# Refining a Minibinder Against a MerR-Family Regulator

The starting design is an 86-residue helical minibinder that rests its second and third helices against a MerR-family transcriptional regulator from Evansella.

Target sequence: MGGLTIGRIAQLSQVSIETVRYYEKRGLISEATRSESGYRLFTHKTIEDIRFIKSAQALGLTLEEIRQVLMIFYSSEEVETSTMFALAEEKLKQIESKIAQLQHQKHLLKKVLLKSHTPHPILKDQCPVIQSIMKGDHDNSHED

Starting binder sequence: SEEMKELKEMFEEYFEAVKNGENSEKKRKELYKKFEEIDEDASDEELAILDQLDDLLLDLQIAQEEGSDNIDEIIEKIEKVLKKIQ

Predicted structure:
Amino acid sequence: MGGLTIGRIAQLSQVSIETVRYYEKRGLISEATRSESGYRLFTHKTIEDIRFIKSAQALGLTLEEIRQVLMIFYSSEEVETSTMFALAEEKLKQIESKIAQLQHQKHLLKKVLLKSHTPHPILKDQCPVIQSIMKGDHDNSHED
Amino acid sequence: SEEMKELKEMFEEYFEAVKNGENSEKKRKELYKKFEEIDEDASDEELAILDQLDDLLLDLQIAQEEGSDNIDEIIEKIEKVLKKIQ
């Protein structure tokens, strides 16, 4: 069976060689075999795996989440629909939580930006913008 | 091949950018595009050289991102592999 070079995989999968090596290093695709001359050889299955990884990343899955999905997908010939829907629902909950966090951060910054600037310099530890940066998610919308 | 010799020159430019702390990311992407071009018609010997360069280039990228002291050592290893191109 003829193997595919990393350059050929990159071309066929429409990713860079760097991306192929990164996926191999992270364990998302099977480790390549070696030619007699010592260079890496991959299979056509690698192309399908990379296409799946790209699609999952587009949905916002992390590489670790993608690894877990791949383990489930390849653990048996059949997959229970309820298991796949549960994974999607959990990811949706995570995304909704992140949206809420970002909306909260946006709200806090909008409140800071609506404050009048003083006509003179203020101490750094009393600046609402600096306080927000130093404390992260903590309340930093102190009124002047 | 002539494309392998061009690759060697591209590495010299990349090394200069890396050592100077300058914008090296564009040059690294150009190196990988050249790898892809060479790979299409490369001999087994050329493919083995490219694979060694790929491993070392990844090591160099990691060393840059971590601020490691071994950047010059990695560049020296790459230069040894590049000498096989002649």
């Amino acid at each position: 069976m003829g193997g595919l070079t990393i350059g050929r995989i990159a071309q066929l999968s429409q990713v860079s060689i760097e991306t192929v090596r990164y996926y191999e290093k992270r364990g998302l695709i099977s480790e390549a075999t070696r030619s007699e001359s010592g260079y890496r050889l991959f299979t056509h299955k690698t192309i399908e795996d990379i296409r799946f990884i790209k699609s999952a990343q587009a949905l916002g899955l992390t590489l670790e989440e993608i690894r877990q999905v791949l383990m489930i997908f390849y653990s048996s010939e059949e997959v229970e629909t309820s298991t796949m829907f549960a994974l999607a629902e959990e990811k949706l909950k995570q995304i909704e939580s992140k949206i809420a966090q970002l909306q909260h951060q946006k709200h806090l910054l909008k409140k800071v930006l609506l404050k009048s600037h003083t006509p003179h310099p203020i101490l750094k530890d009393q600046c609402p913008v600096i306080q927000s940066i130093m404390k992260g998610d903590h309340d930093n919308s102190h009124e002047d | 091949s002539e494309e392998m010799k061009e690759l060697k020159e591209m590495f010299e430019e990349y090394f200069e950018a890396v050592k100077n702390g300058e914008n090296s990311e564009k040059k690294r992407k150009e190196l990988y595009k050249k790898f892809e071009e060479i790979d299409e018609d490369a001999s087994d010997e050329e493919l083995a050289i490219l694979d060694q360069l790929d491993d070392l280039l990844l090591d160099l990228q990691i060393a840059q991102e971590e601020g490691s002291d071994n950047i010059d050592e990695i560049i020296e290893k790459i230069e040894k592999v590049l000498k096989k191109i002649q």

On binder helix 2, Arg28 forms a salt bridge with target Glu18, Tyr32 and Glu36 lie against target Ile17, and Asp39 hydrogen-bonds to target Thr5. On helix 3, Asp44 and Leu47 meet target Tyr39, while Asp51, Asp54 and Asp55 face a basic patch formed by target Arg21, Arg34 and Arg40.

All structures and binding changes here are computed rather than measured. Each trial makes substitutions in the best binder so far, called the baseline.

## Trial 1

The binder carrying Glu36→Trp and Asp44→Met is predicted to bind far less well than the baseline. Originally, Glu36 touches target Ile17 and Asp44 hydrogen-bonds to target Tyr39. Methionine cannot replace that bond, and tryptophan adds considerable bulk, but the variant has no reliable modelled pose in which to check either explanation.

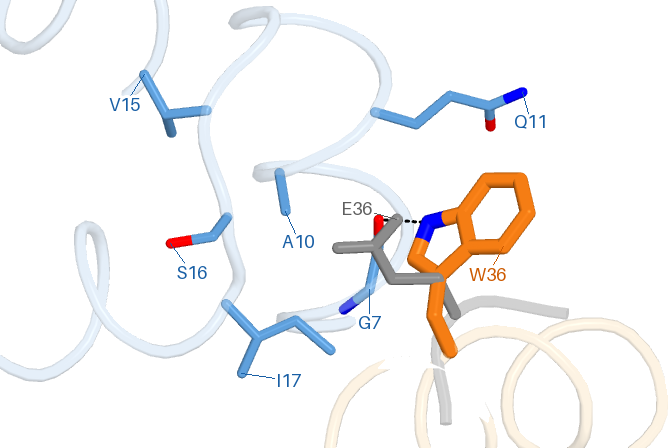
Glu36→Trp near target Gln11 and Ile17, with the old side chain gray, the new one orange and target residues blue. Here and below, any dashes link polar atoms that lie close in one sampled model; a bond that most other predictions lack is treated as absent in the text.

## Trial 2

Glu36→Ile with Leu58→Trp is predicted to stabilize the complex. Leu58 only grazes target Arg21 and Lys25, whereas tryptophan rests against both and against target Tyr22. Ile36 gives target Ile17 a nonpolar neighbor, and binder Phe35 joins that contact. Better burial at either site could explain the gain. Both substitutions enter the baseline.

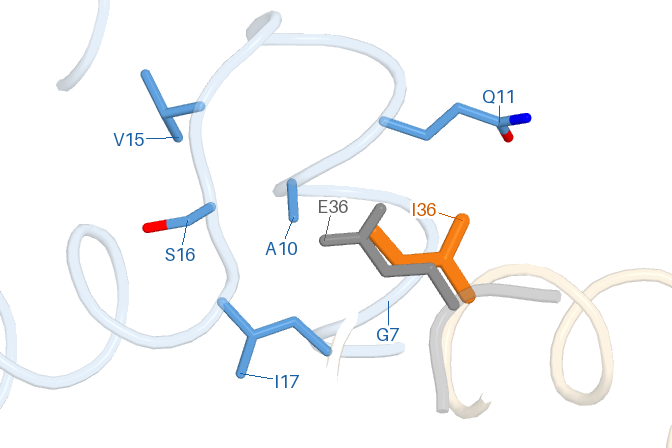
Glu36→Ile beside target Gly7, Gln11 and Ile17.

## Trial 3

With Ile36→Glu and Asp39→Glu, binding is expected to be far looser than the baseline's. Glu36 still reaches target Ile17, but binder Phe35 no longer does. Glu39 keeps the hydrogen bond to target Thr5 and adds one to the backbone of target Gly7, although it loses aspartate's close packing there. Reduced packing may outweigh the added bond.

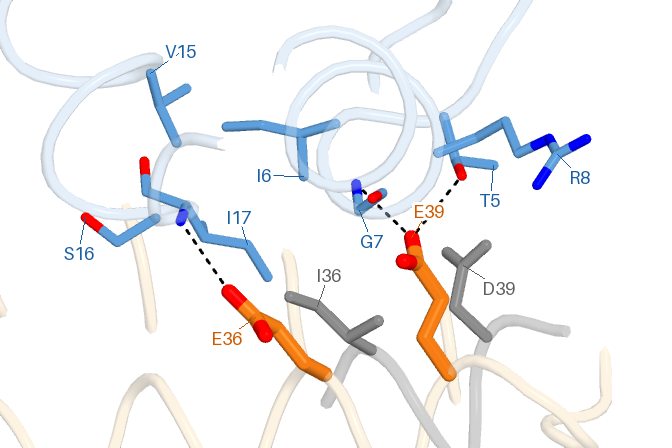
Asp39→Glu and Ile36→Glu with target Thr5, Gly7 and Ile17.

## Trial 4

The predicted result of Phe15→Leu and Arg28→Ser is much poorer binding. Serine is short and uncharged, so the salt bridge from Arg28 to target Glu18 disappears. That loss is the likelier cause, although binder position 15, away from the interface, could affect the fold.

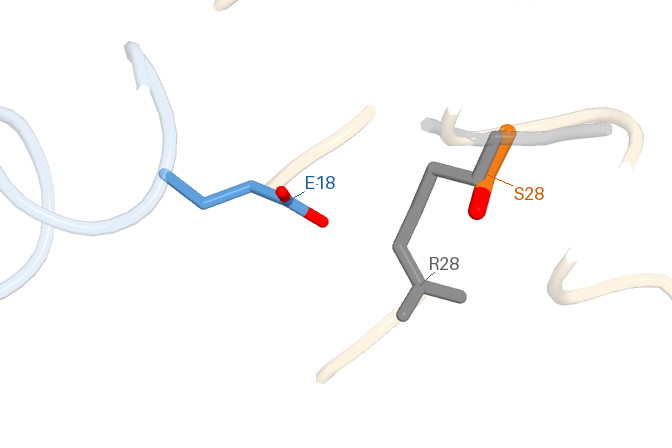
Arg28→Ser opposite target Glu18.

## Trial 5

In the model, Glu30→Gly, Asp39→Glu and Ile71→Val together appear to compromise binding severely. Glu39 retains its hold on target Thr5 and bonds to the backbone of target Gly7, while the other two positions make no lasting target contact. The contacts do not explain the loss, though glycine might weaken helix 2.

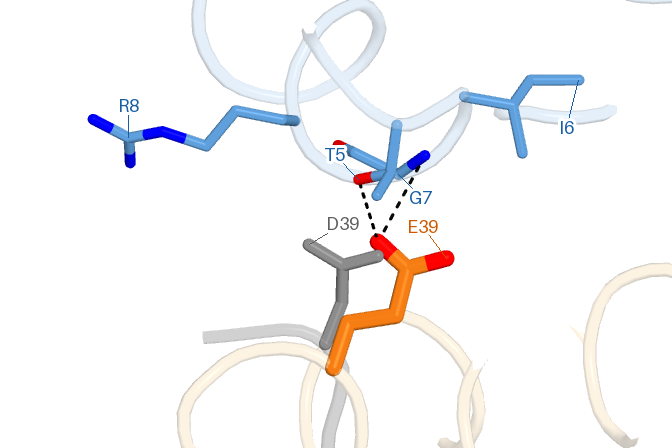
Asp39→Glu near target Thr5, Gly7 and Arg8.

## Trial 6

A binder carrying Asp39→Glu, Asp44→Glu and Trp58→Met falls far short of the baseline in predicted binding. The original side chains engage three separate parts of the target, around Thr5, Tyr39 and Tyr22. The variant cannot be placed with confidence, so the responsible change is unclear.

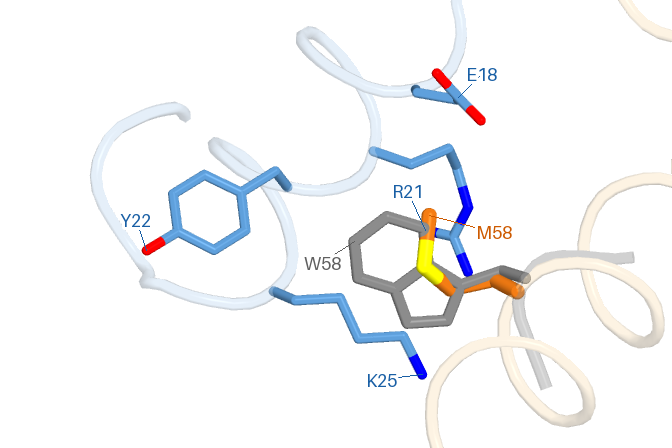
Trp58→Met among target Glu18, Arg21, Tyr22 and Lys25.

## Trial 7

Asp54→Ala with Asp55→Glu destabilizes the modelled complex. Alanine gives up salt bridges to target Arg21 and Arg40. Glu55 preserves its charge but also loses its bridge to target Arg21, suggesting that an acid here needs suitable geometry to pair with the basic patch.

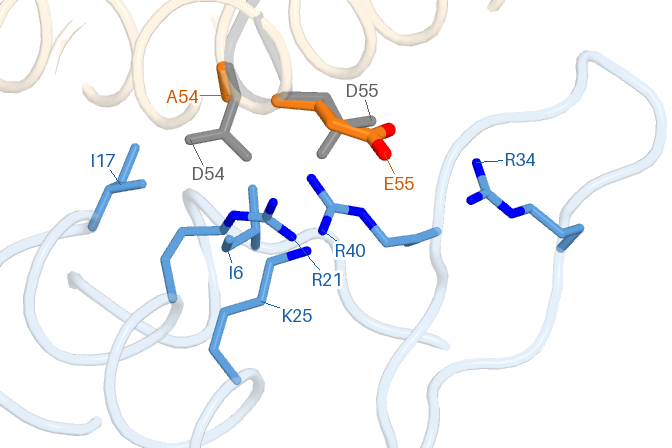
Asp54→Ala and Asp55→Glu facing target Arg21, Arg34 and Arg40.

## Trial 8

With Asp44→Leu and Trp58→Met, the complex is predicted to be far looser than the baseline's. Leucine cannot reproduce the hydrogen bonds from Asp44 to target Ser37 and Tyr39, and methionine replaces the broad ring lying against target Tyr22. No dependable pose emerges to separate these effects.

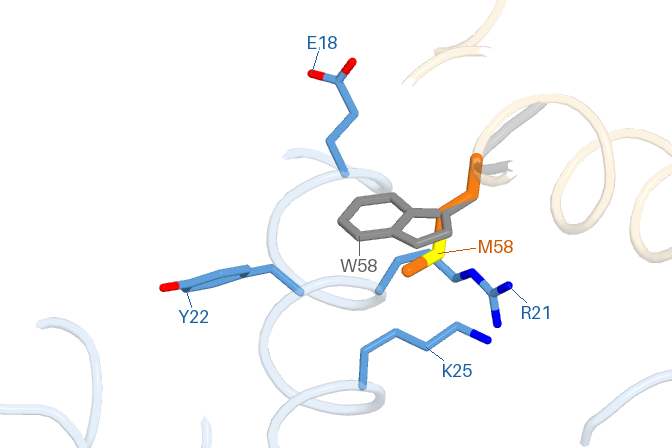
Trp58→Met near target Arg21, Tyr22 and Lys25, with the variant laid onto the baseline's pose.

## Trial 9

For Asp39→Ser and Gln61→Ser, the computed result is much poorer binding. In the baseline, Asp39 bonds to target Thr5, while Gln61 only brushes target Glu18. Serine may be too short to preserve the bond to Thr5, but the variant's placement is too uncertain to confirm this.

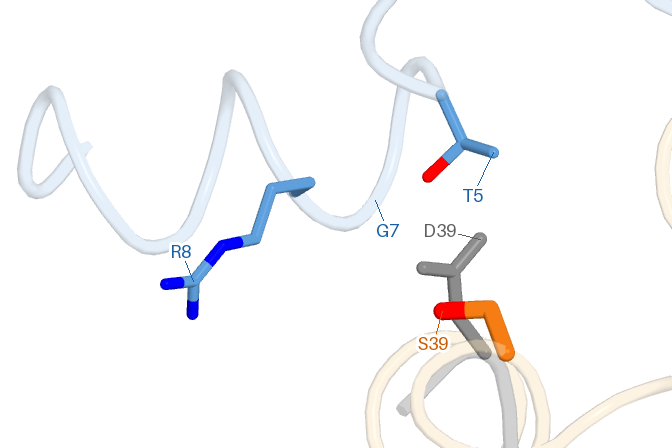
Asp39→Ser beside target Thr5, Gly7 and Arg8.

## Trial 10

Arg28→Ala and Ile36→Leu appear to weaken predicted binding greatly. Leu36 reaches beyond target Ile17 to Gly7 and Gln11, but binder Phe35 loses its contact and Ala28 cannot pair with target Glu18. As in trial 4, a large decline accompanies removal of that salt bridge, here despite gains elsewhere.

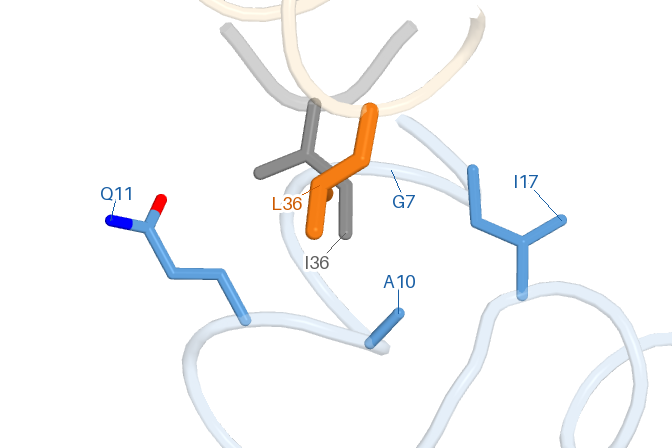
Ile36→Leu with target Gly7, Gln11 and Ile17.

## Trial 11

The binder with Arg28→Ile and Ala48→Pro is predicted to underperform the baseline by a wide margin. Isoleucine removes the charge that pairs with target Glu18, and proline may distort helix 3 where Ala48 meets target Ser37. Without a trustworthy pose, both remain inferences.

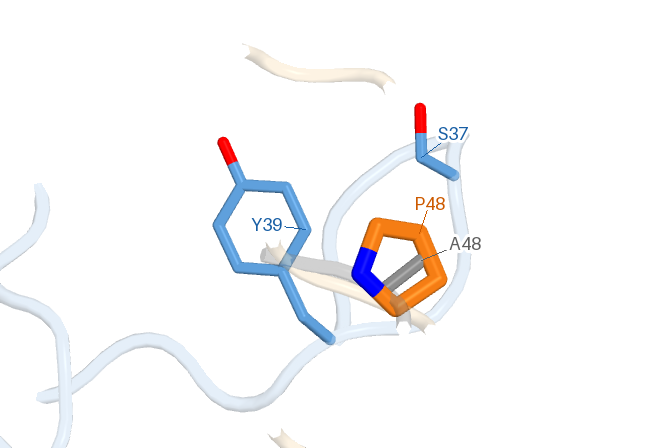
Ala48→Pro next to target Ser37 and Tyr39.

## Trial 12

Asp44→Lys with Ala48→Met strongly destabilizes the predicted complex. Met48 extends alanine's contact with target Ser37 to Gly38 and Tyr39, but Lys44 loses the hydrogen bond to that tyrosine and scarcely reaches it. The extra packing apparently cannot compensate, or the larger methionine carries a cost of its own.

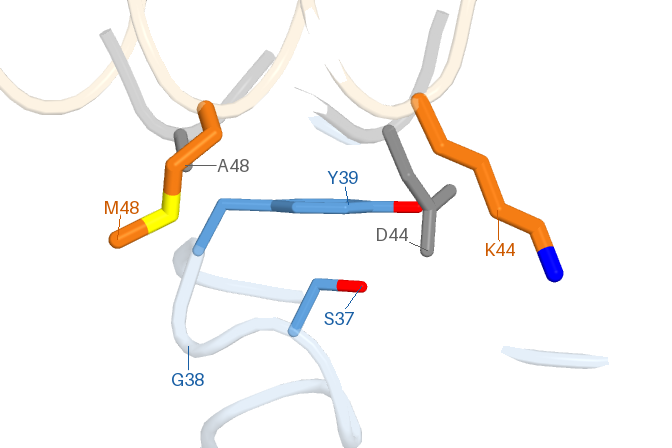
Ala48→Met and Asp44→Lys along target Ser37, Gly38 and Tyr39.

## Trial 13

With Asp39→Gln and Gln61→Phe, binding is expected to be looser than the baseline's. Gln39 still bonds to target Thr5 and adds a bond to the backbone of target Gly7, while Phe61 gives up a faint contact with target Glu18. These contacts offer no clear reason for the decline.

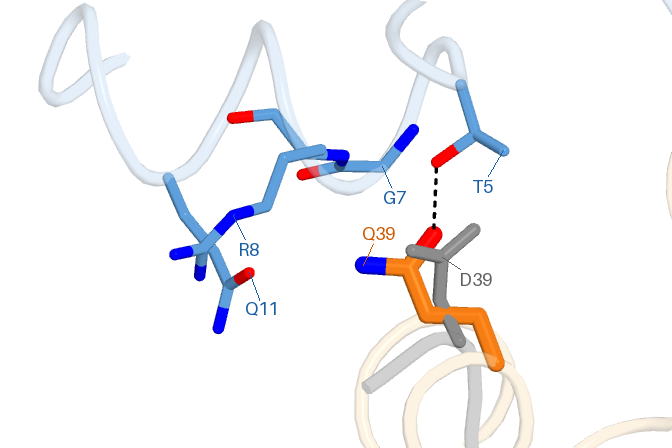
Asp39→Gln near target Thr5, Gly7 and Gln11.

## Trial 14

The prediction for Ile36→Phe, Asp44→Trp and Leu47→Met is much poorer binding. Large rings replace the side chains meeting target Ile17 and Tyr39, and the leucine lying against target Thr5 and Tyr39 changes too. Crowding and lost hydrogen bonds are plausible causes, but the model settles on no convincing arrangement.

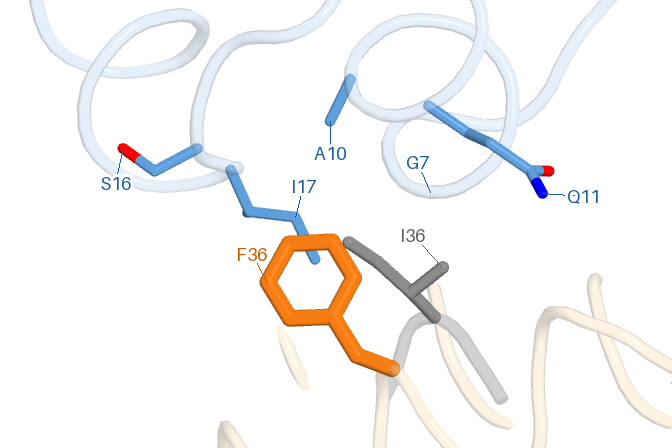
Ile36→Phe beside target Ala10, Gln11 and Ile17.

## Trial 15

In the model, Asp54→Ser with Lys83→Glu appears roughly neutral for binding. Ser54 loses the salt bridges to target Arg21 and Arg40, binder Gln61 gains a hydrogen bond to target Glu18, and position 83 stays off the interface. The charge of Asp54 thus seems dispensable, so the loss in trial 7 may reflect Glu55 or alanine's lack of a polar group. The baseline is retained.

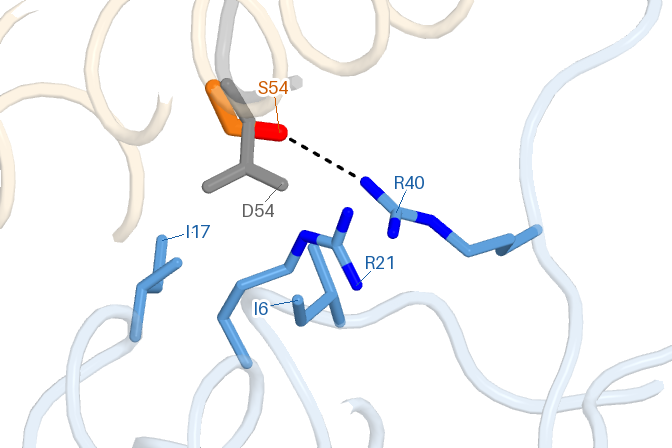
Asp54→Ser with target Ile17, Arg21 and Arg40.

## Trial 16

The binder carrying Asp54→Ser and Trp58→Met outperforms the baseline in predicted binding. Ser54 trades salt bridges for a hydrogen bond to target Arg21. Met58 keeps tryptophan's partners and adds target Glu18, while binder Asp55 and Asp59 gain salt bridges to target Lys25.

Flexible methionine may let helix 3 settle more favorably. Its presence here suggests that the losses in trials 6 and 8 depend on the accompanying residues. Both substitutions are carried forward.

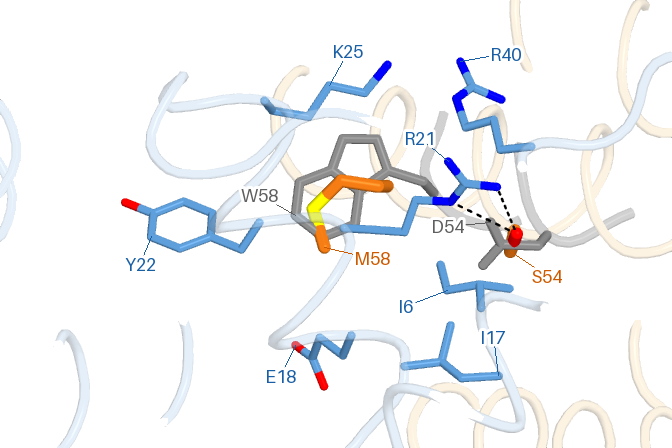
Trp58→Met and Asp54→Ser against target Glu18, Arg21, Tyr22 and Lys25.

## Trial 17

Together, Ile36→Ser, Asp39→Glu and Glu40→Pro are predicted to stabilize the complex. Glu39 bonds to target Thr5 and now also to the backbone of target Gly7. However, Ser36 only skims target Ile17, and Pro40 gives up a hydrogen bond to target Gln11.

Glu39 makes the same bonds in the unfavorable trials 3 and 5, so contacts alone do not explain the gain. Its new neighbors may reshape this part of helix 2 to accommodate it. All three substitutions join the baseline.

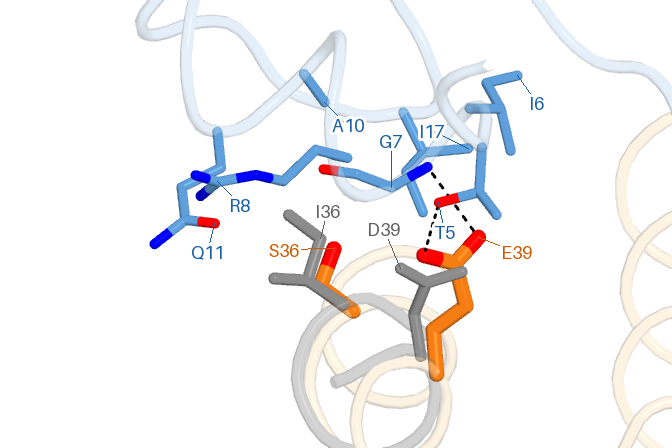
Asp39→Glu and Ile36→Ser near target Thr5, Gly7, Gln11 and Ile17.

## Trial 18

With Phe35→Ile and Asp44→Glu, predicted binding is about the same as the baseline's. Either residue at binder position 35 makes only marginal contact with target Ile17. Glu44 preserves the interaction with target Tyr39 and adds a hydrogen bond to target Ser37, suggesting that either acid can serve in this setting. Neither substitution is kept.

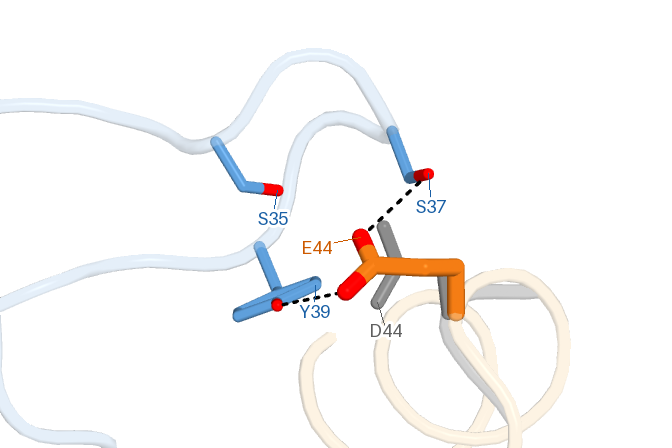
Asp44→Glu beside target Ser35, Ser37 and Tyr39.

## Trial 19

The computed result of Leu47→Phe and Met58→Gln is much poorer binding. Phenylalanine may crowd target Tyr39, where leucine fits, and polar glutamine may be a poor substitute for methionine against target Tyr22. The variant yields no reliable pose to distinguish these possibilities.

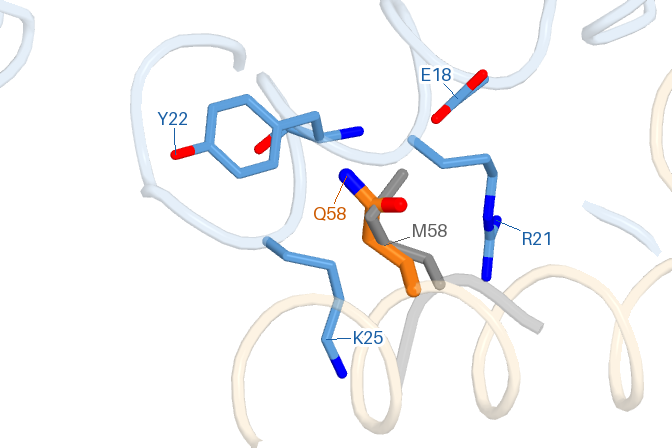
Met58→Gln among target Glu18, Arg21, Tyr22 and Lys25.

## What the target wants from a binder

The best design comes from trial 17 and is predicted to bind far better than the starting design, with a confidently modelled interface. Its net substitutions are Glu36→Ser, Asp39→Glu, Glu40→Pro, Asp54→Ser and Leu58→Met.

Final binder sequence: SEEMKELKEMFEEYFEAVKNGENSEKKRKELYKKFSEIEPDASDEELAILDQLSDLLMDLQIAQEEGSDNIDEIIEKIEKVLKKIQ

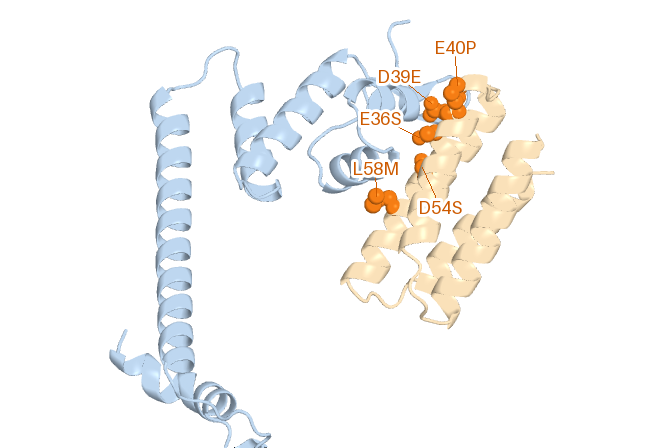
The final complex, with the target pale blue, the binder pale orange and side chains that differ from the start as orange spheres.

Because every trial combines substitutions, preferences at single positions are inferred. On binder helix 2, the predictions favor Arg28 opposite target Glu18, with Lys29 sharing that partner and Tyr32 covering target Ile17. They also favor a hydrogen-bonding acid at position 39 facing target Thr5, with glutamate improving the design only alongside Ser36 and Pro40.

On helix 3, the favored arrangement places an acid at position 44 and Leu47 against target Tyr39, with small Ala48 beside target Ser37. Binder Asp51, Asp55 and Asp59 complement target Arg21, Arg40 and Lys25, although Asp51 and Asp59 are never varied. Serine suffices at position 54, and position 58 suits a large nonpolar side chain against target Tyr22, with methionine faring best alongside Ser54.

The predictions disfavor designs that remove Arg28, abandon the acid at position 44, put aromatic bulk at position 36 or 47, or place proline at position 48.